Designing a minibinder for a helical face of chorismate mutase

A helical surface rich in alanine gives a binder little to hold. The site considered here, on chorismate mutase from an unclassified Variovorax, mixes these small side chains with larger hydrophobic ones and a few polar and charged groups. A partner has to fit closely against it without burying any polar group that it cannot satisfy.

The target sequence was: MHDVDAELVRLRGEIDAIDEQVGALLAHRFARTDALGAFKALAGEAAVDPRRQLQRKQLLHEMAGRHRLPLDLVVGLFDRIKEEVVRRHRAAGCGDHAPDA

The starting minibinder, 87 residues long, was: SGLTEAEKKKKFVAVLRRKTARHEAEIEALRKKLKANPSVSPIEAQLIVNRKSNDFAAYLVRQIAAFLKALKKEAAGGGSVSGFYKD

Predicted complex (target, then binder):
């Protein structure tokens, strides 16, 4: 019983450490999309690129397969991230444009 | 000056590209330094590199915002963007 409890504590610590890495990667990703939004603002009225949106869908499908993740989980996660990217671009005074990532 | 807005933006982007290249070289040097350090795990090394990259991305955002503001002010007769062309 005590050995099981010690293993649970260890596993929870490992999950917390992984969550920290996920958070750090997400912050890194937003730094990149913030810069992308700024460059789009600098370029002016950049057109939406449907080829990039299609490429993005393909990348998510391949990533889900490669990491053995449920596809609907991956798509839902990145849809929610995209909502925050859009919010950030609007808060920075950028016009409406399709987020690339 | 006789530069168009598009030409001014092109000059500014050229400066940002040079700064980005310098930053990428610094990141590569940092990766090598951290890989050679036995006190730093690969995960820790990646987190350190990511923080440096985040700082540079934030710098770019601030520079672009400042340039666009200065460009608008220059068009209204109130300043110059020429300071943005220095490395």
């Amino acid at each position: 019983m005590h050995d099981v409890d010690a293993e649970l504590v260890r596993l929870r610590g490992e999950i917390d450490a992984i969550d920290e890495q996920v958070g750090a990667l997400l912050a890194h990703r937003f730094a990149r999309t913030d810069a992308l939004g700024a460059f789009k603002a600098l370029a002016g009225e950049a057109a939406v690129d449907p080829r990039r949106q299609l490429q993005r869908k393909q990348l998510l499908h391949e990533m889900a397969g490669r990491h053995r993740l449920p596809l609907d989980l991956v798509v839902g996660l990145f849809d929610r991230i995209k909502e925050e990217v859009v919010r950030r671009h609007r808060a920075a005074g950028c016009g409406d444009h399709a987020p690339d990532a | 000056s006789g530069l168009t807005e598009a030409e001014k933006k092109k000059k500014f982007v050229a400066v940002l590209r040079r700064k980005t290249a310098r930053h990428e070289a610094e990141i590569e040097a940092l990766r090598k330094k951290l890989k050679a350090n036995p006190s730093v795990s690969p995960i820790e090394a990646q987190l350190i590199v990511n923080r440096k990259s985040n700082d540079f991305a934030a710098y770019l955002v601030r520079q672009i915002a400042a340039f666009l503001k200065a460009l608008k002010k220059e068009a209204a007769g109130g300043g110059s963007v020429s300071g943005f062309y220095k490395d």

Every structure and outcome below is a computed prediction, and none was measured in an assay.

At the start, the binder's second helix ran along the site, from Ile43 against target Gln21 to Ile64, Phe67 and Leu68 around target Leu42. Its first helix added Lys9 and Phe12 against target Leu42, and Leu16 against target Phe39. A script chose the edits, and each design was made from and compared with the best one so far, called the parent.

The first design, L60M with V61A, was strongly disfavored by the calculation. In the parent's second helix, Val61 rested against target Asp34 and Ala35, while Leu60 only grazed target Phe39. The edited binder could not be placed reliably. Shrinking the valine may have removed useful packing, although the methionine could also have contributed.

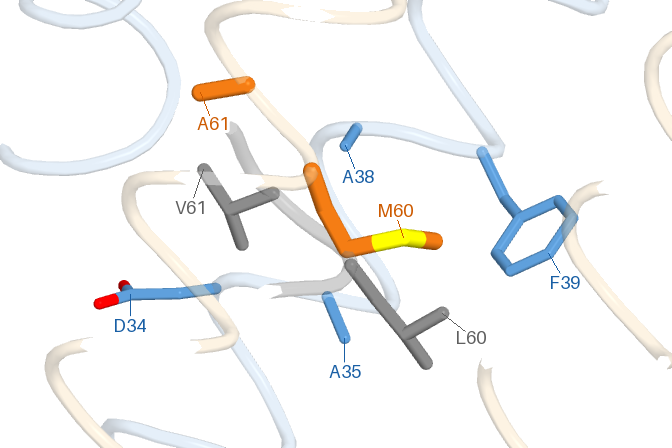
V61A and L60M near target Asp34, Ala35, Ala38 and Phe39, with old side chains in gray, new ones in orange and target residues in blue. Each close-up shows one of several predicted models, with close polar atoms joined by dashes; the text follows the consensus of the predictions, so the two can differ.

Combining F12L with I64M gave what was expected to be a much weaker binder. Binder Phe12 had touched target Leu42, and binder Ile64 had nestled among target Ala38, Phe39 and Leu42. Both replacements were hydrophobic, yet no convincing complex emerged, suggesting that shape mattered at this patch.

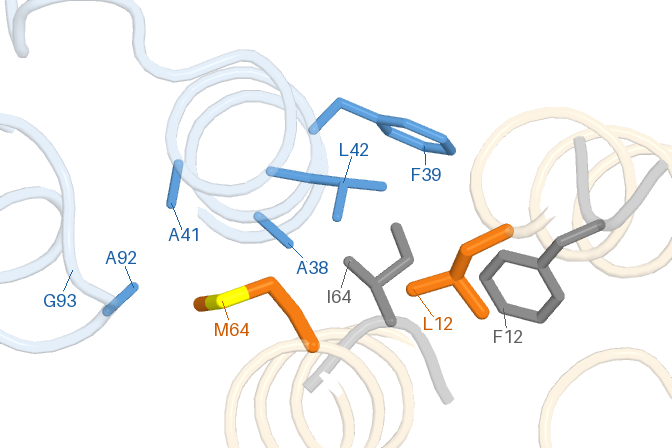
I64M and F12L beside target Ala38, Phe39, Ala41 and Leu42.

Next came L47M and I64W, which the calculation heavily disfavored. Binder Leu47, on the second helix, had only brushed target Ala24, so the likelier problem was fitting a bulky tryptophan into the space of Ile64. The model found no dependable binding arrangement.

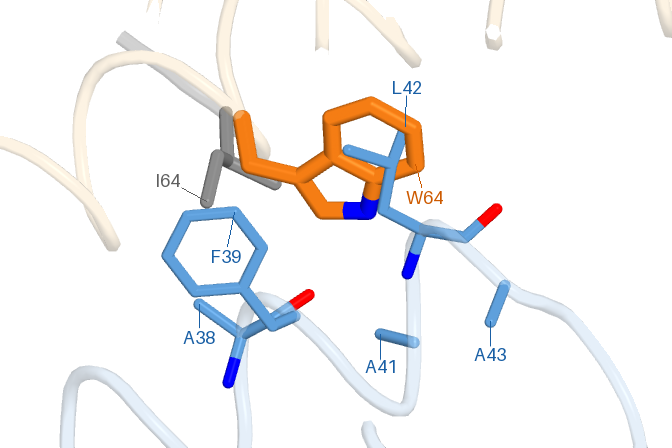
I64W laid onto the parent's pose, with target Ala38, Phe39, Ala41 and Leu42.

The design with L47F and N54L was expected to be a weaker binder. Binder Asn54 had lain against target His28 and Ala31 and donated or accepted a hydrogen bond at the histidine. Leucine is similar in size but cannot make that bond, which may explain why the binder's placement became uncertain.

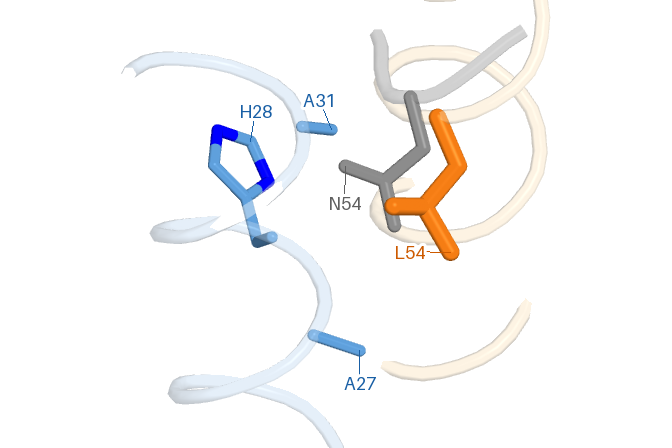
N54L with target Ala27, His28 and Ala31.

R17Q together with L47N was favored by the calculation. Binder position 17, on the first helix, made no lasting target contact before or after, and Asn47 gave up the leucine's faint touch on target Ala24. The contacts did not explain the gain. Both edits were carried forward in the new parent.

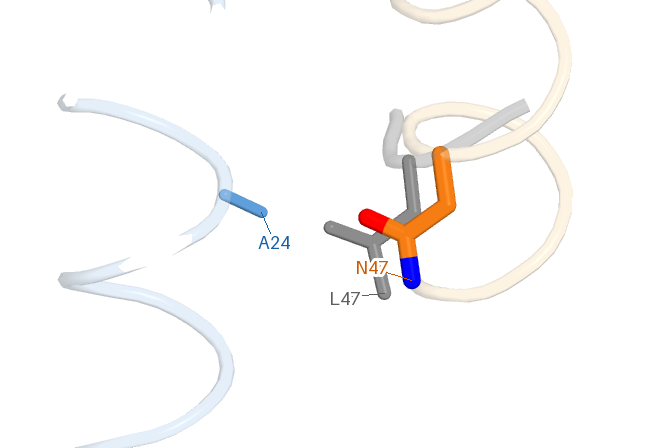
L47N beside target Ala24.

The calculation disfavored the next pair, S53W and A57V, in the middle of the second helix. Binder Ser53 had skimmed target His28 and Arg32, whereas Trp53 leaned on the arginine. Binder Val57 kept the alanine's contact with target Ala31 and reached Ala35. However, the hydrogen bond to target His28 passed from binder Asn54 to Asn50, and binder Val61 lost target Ala35. The added bulk may have unsettled its neighbors.

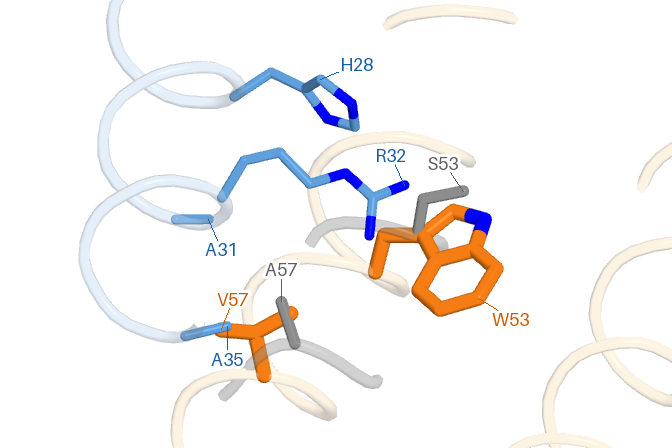
A57V and S53W with target His28, Ala31, Arg32 and Ala35.

With I43Q and I64H, the binder was expected to be far weaker. Its Ile43 had only a marginal contact with target Gln21 in this parent, while its Ile64 sat in the hydrophobic patch. No trustworthy pose remained, plausibly because a polar histidine was a poor match for that patch.

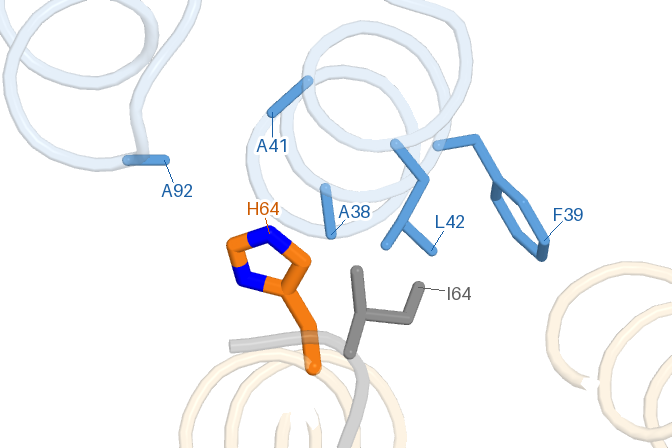
I64H among target Ala38, Phe39, Ala41 and Leu42.

N50F and S53E were strongly favored by the calculation. Where binder Asn50 had met only target His28, Phe50 spread across Ala24, Leu25 and His28. Binder Glu53, longer than the serine, lay against target His28, hydrogen-bonded to it and formed a salt bridge with target Arg32. A broad ring and a complementary charge probably both helped, despite binder Val61 losing target Ala35. This design became the parent.

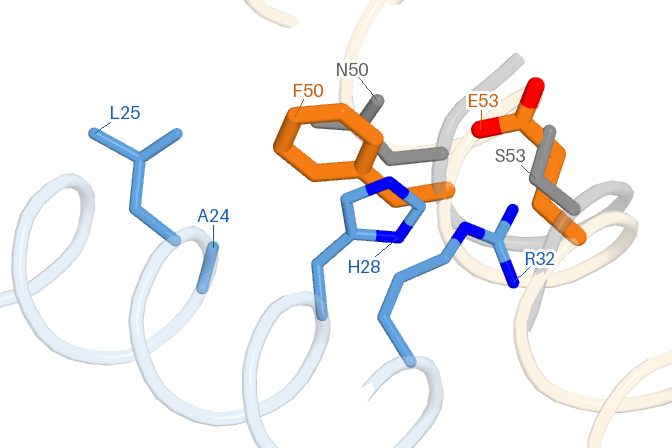
N50F and S53E with target Ala24, Leu25, His28 and Arg32.

Pairing N54L with V61W produced a design expected to bind much more weakly. It removed the binder amide that bonded to target His28 and put a large ring where valine had met target Asp34. Either change could have accounted for the lack of a well-defined complex.

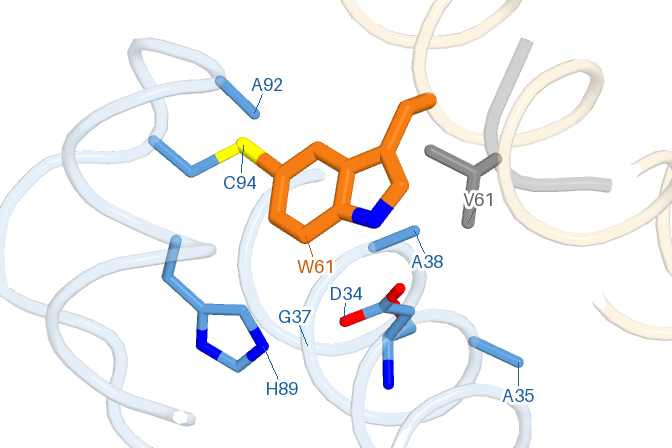
V61W near target Asp34, Ala35, Ala38 and His89.

F50I with V61A was also sharply disfavored, and the binder's position could not be modelled with confidence. Isoleucine lacks the flat face that had covered target Ala24, Leu25 and His28, and alanine offers less to target Asp34 than valine, so packing may have suffered in both places.

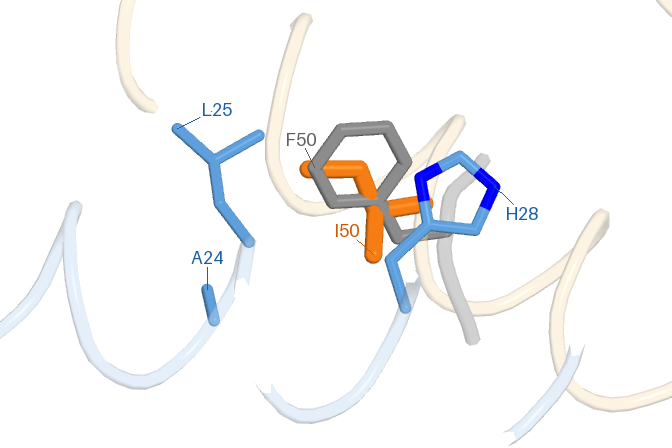
F50I beside target Ala24, Leu25 and His28.

The edits F12L and L68I left predicted binding about the same, and the parent was kept. Binder Leu12 still met target Leu42, and binder Ile68 still met target Ala41 and Leu42. This tolerance suggested that I64M had been the more damaging edit in the earlier design containing F12L.

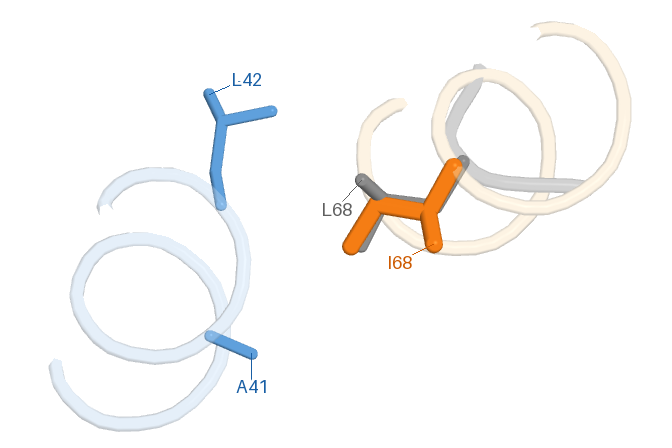
L68I with target Ala41 and Leu42.

A design carrying K9F and L60I was strongly disfavored by the calculation. Binder Phe9 stayed against target Leu42 but could not replace the lysine's hydrogen bond to its backbone. Binder Ile60 settled onto target Phe39 and binder Val13 reached Leu42, so the lost bond may have outweighed the extra hydrophobic contact.

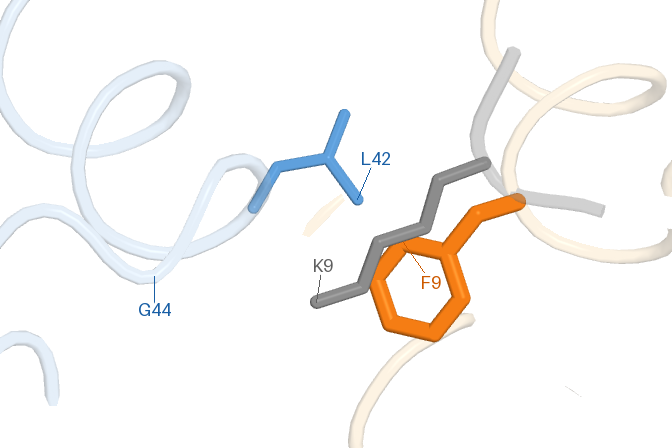
K9F near target Leu42 and Gly44.

Much weaker binding was expected from F50N with E53Q. Both new side chains touched only target His28. Gone were the ring's cover over target Ala24 and Leu25 and the glutamate's hydrogen bond and salt bridge. Binder Val61 regained target Ala35, apparently too little to compensate.

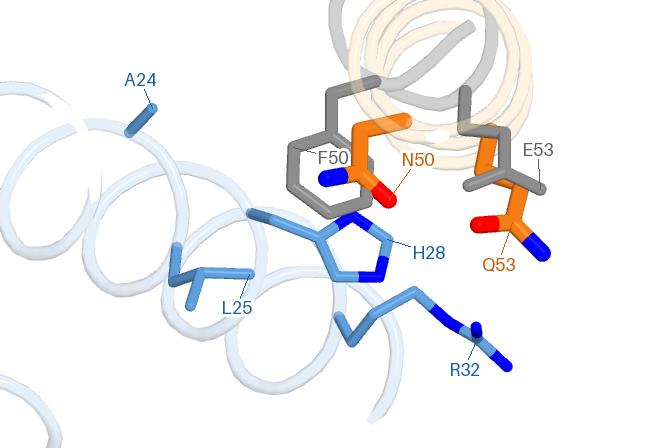
F50N and E53Q with target Ala24, Leu25, His28 and Arg32.

L16V and F50S were heavily disfavored. Binder Val16 retained the leucine's contact with target Phe39, but Ser50 reached only target His28. Binder Glu53 also lost its hydrogen bond to that histidine, and binder Ile43 came away from target Gln21, hinting that the ring had steadied this end of the interface.

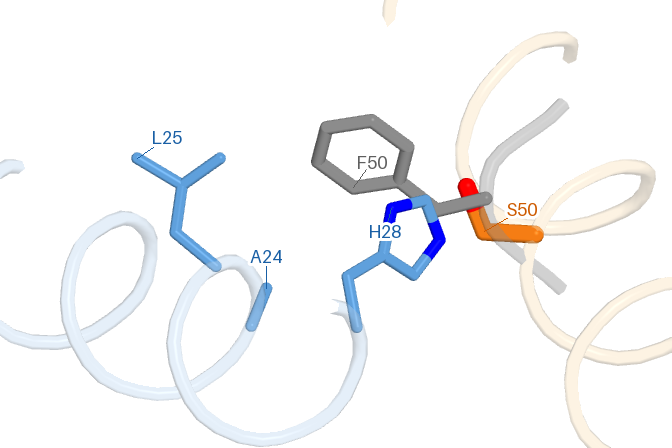
F50S beside target Ala24, Leu25 and His28.

The combination of A21E and F50N was likewise expected to be a far weaker binder. Binder position 21, on the first helix, had no steady target contact in either form. Binder Asn50 kept only target His28, and the Glu53 hydrogen bond and Ile43 contact again disappeared. New contacts from binder Glu53 to target Arg32 and binder Val61 to target Ala35 did not make up for it, leaving the missing ring as the likeliest cause.

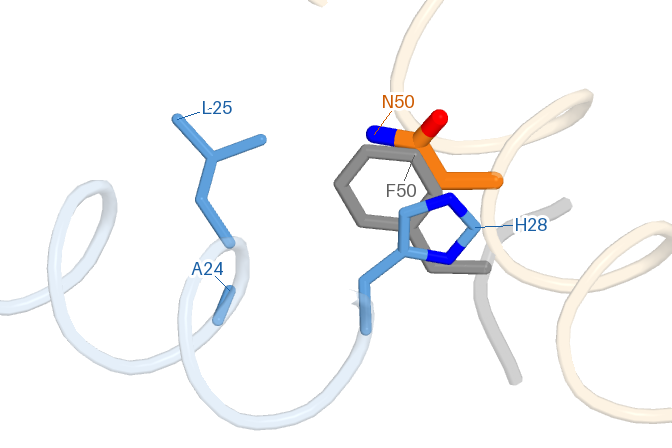
F50N beside target Ala24, Leu25 and His28.

N37D with A57D was favored by the calculation, and both edits were kept. Binder position 37, in a loop, had no persistent target contact before or after. Binder Asp57 extended the alanine's contact with target Ala31 to Arg32 and Ala35, and took over the salt bridge to Arg32 from binder Glu53. The gain may have come from a short acid that could both fit closely and pair with the arginine.

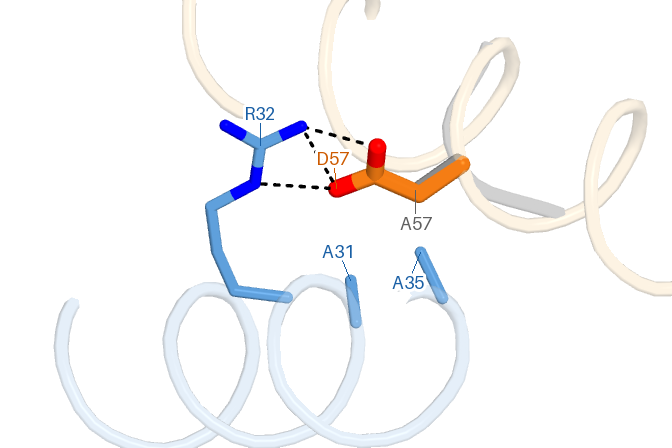
A57D with target Ala31, Arg32 and Ala35.

That design was the best overall. It carried R17Q, N37D, L47N, N50F, S53E and A57D, had a confidently modelled interface, and was expected to be a much stronger binder than the starting design.

Its sequence was: SGLTEAEKKKKFVAVLQRKTARHEAEIEALRKKLKADPSVSPIEAQNIVFRKENDFDAYLVRQIAAFLKALKKEAAGGGSVSGFYKD

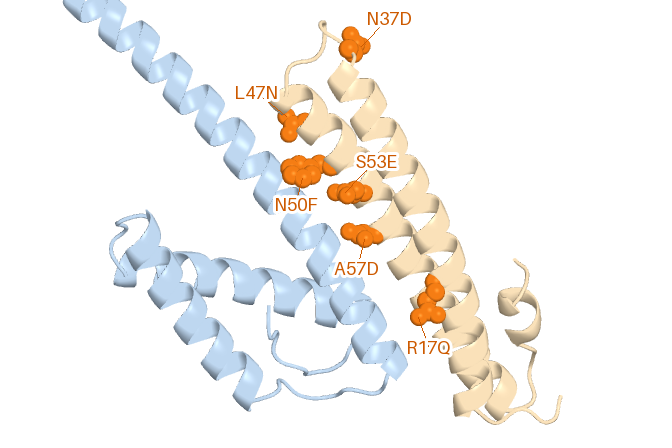
The whole final complex, with the target in pale blue, the binder in pale orange and side chains that differ from the start as orange spheres.

Against this target, the predictions favored a helix with a polar middle between hydrophobic contacts. On one side, binder Phe50 covered target Ala24, Leu25 and His28, and every design that replaced it with isoleucine, asparagine or serine fared much worse. In the middle, binder Glu53 and Asn54 hydrogen-bonded to target His28, while binder Asp57 paired with target Arg32. Beyond them, binder Val61 met target Asp34, and binder Ile64, supported by hydrophobic residues at 12, 16, 67 and 68, covered the patch around target Phe39 and Leu42. Binder Lys9 added a hydrogen bond to the target backbone.

Because the edits came in pairs, the lessons for single positions are inferences. With that caution, the predictions favored keeping the hydrogen-bonding side chains at binder positions 9 and 54, and avoiding added hydrophobic bulk at 53 and 57 together, alanine or tryptophan at 61, and methionine, tryptophan or histidine at 64.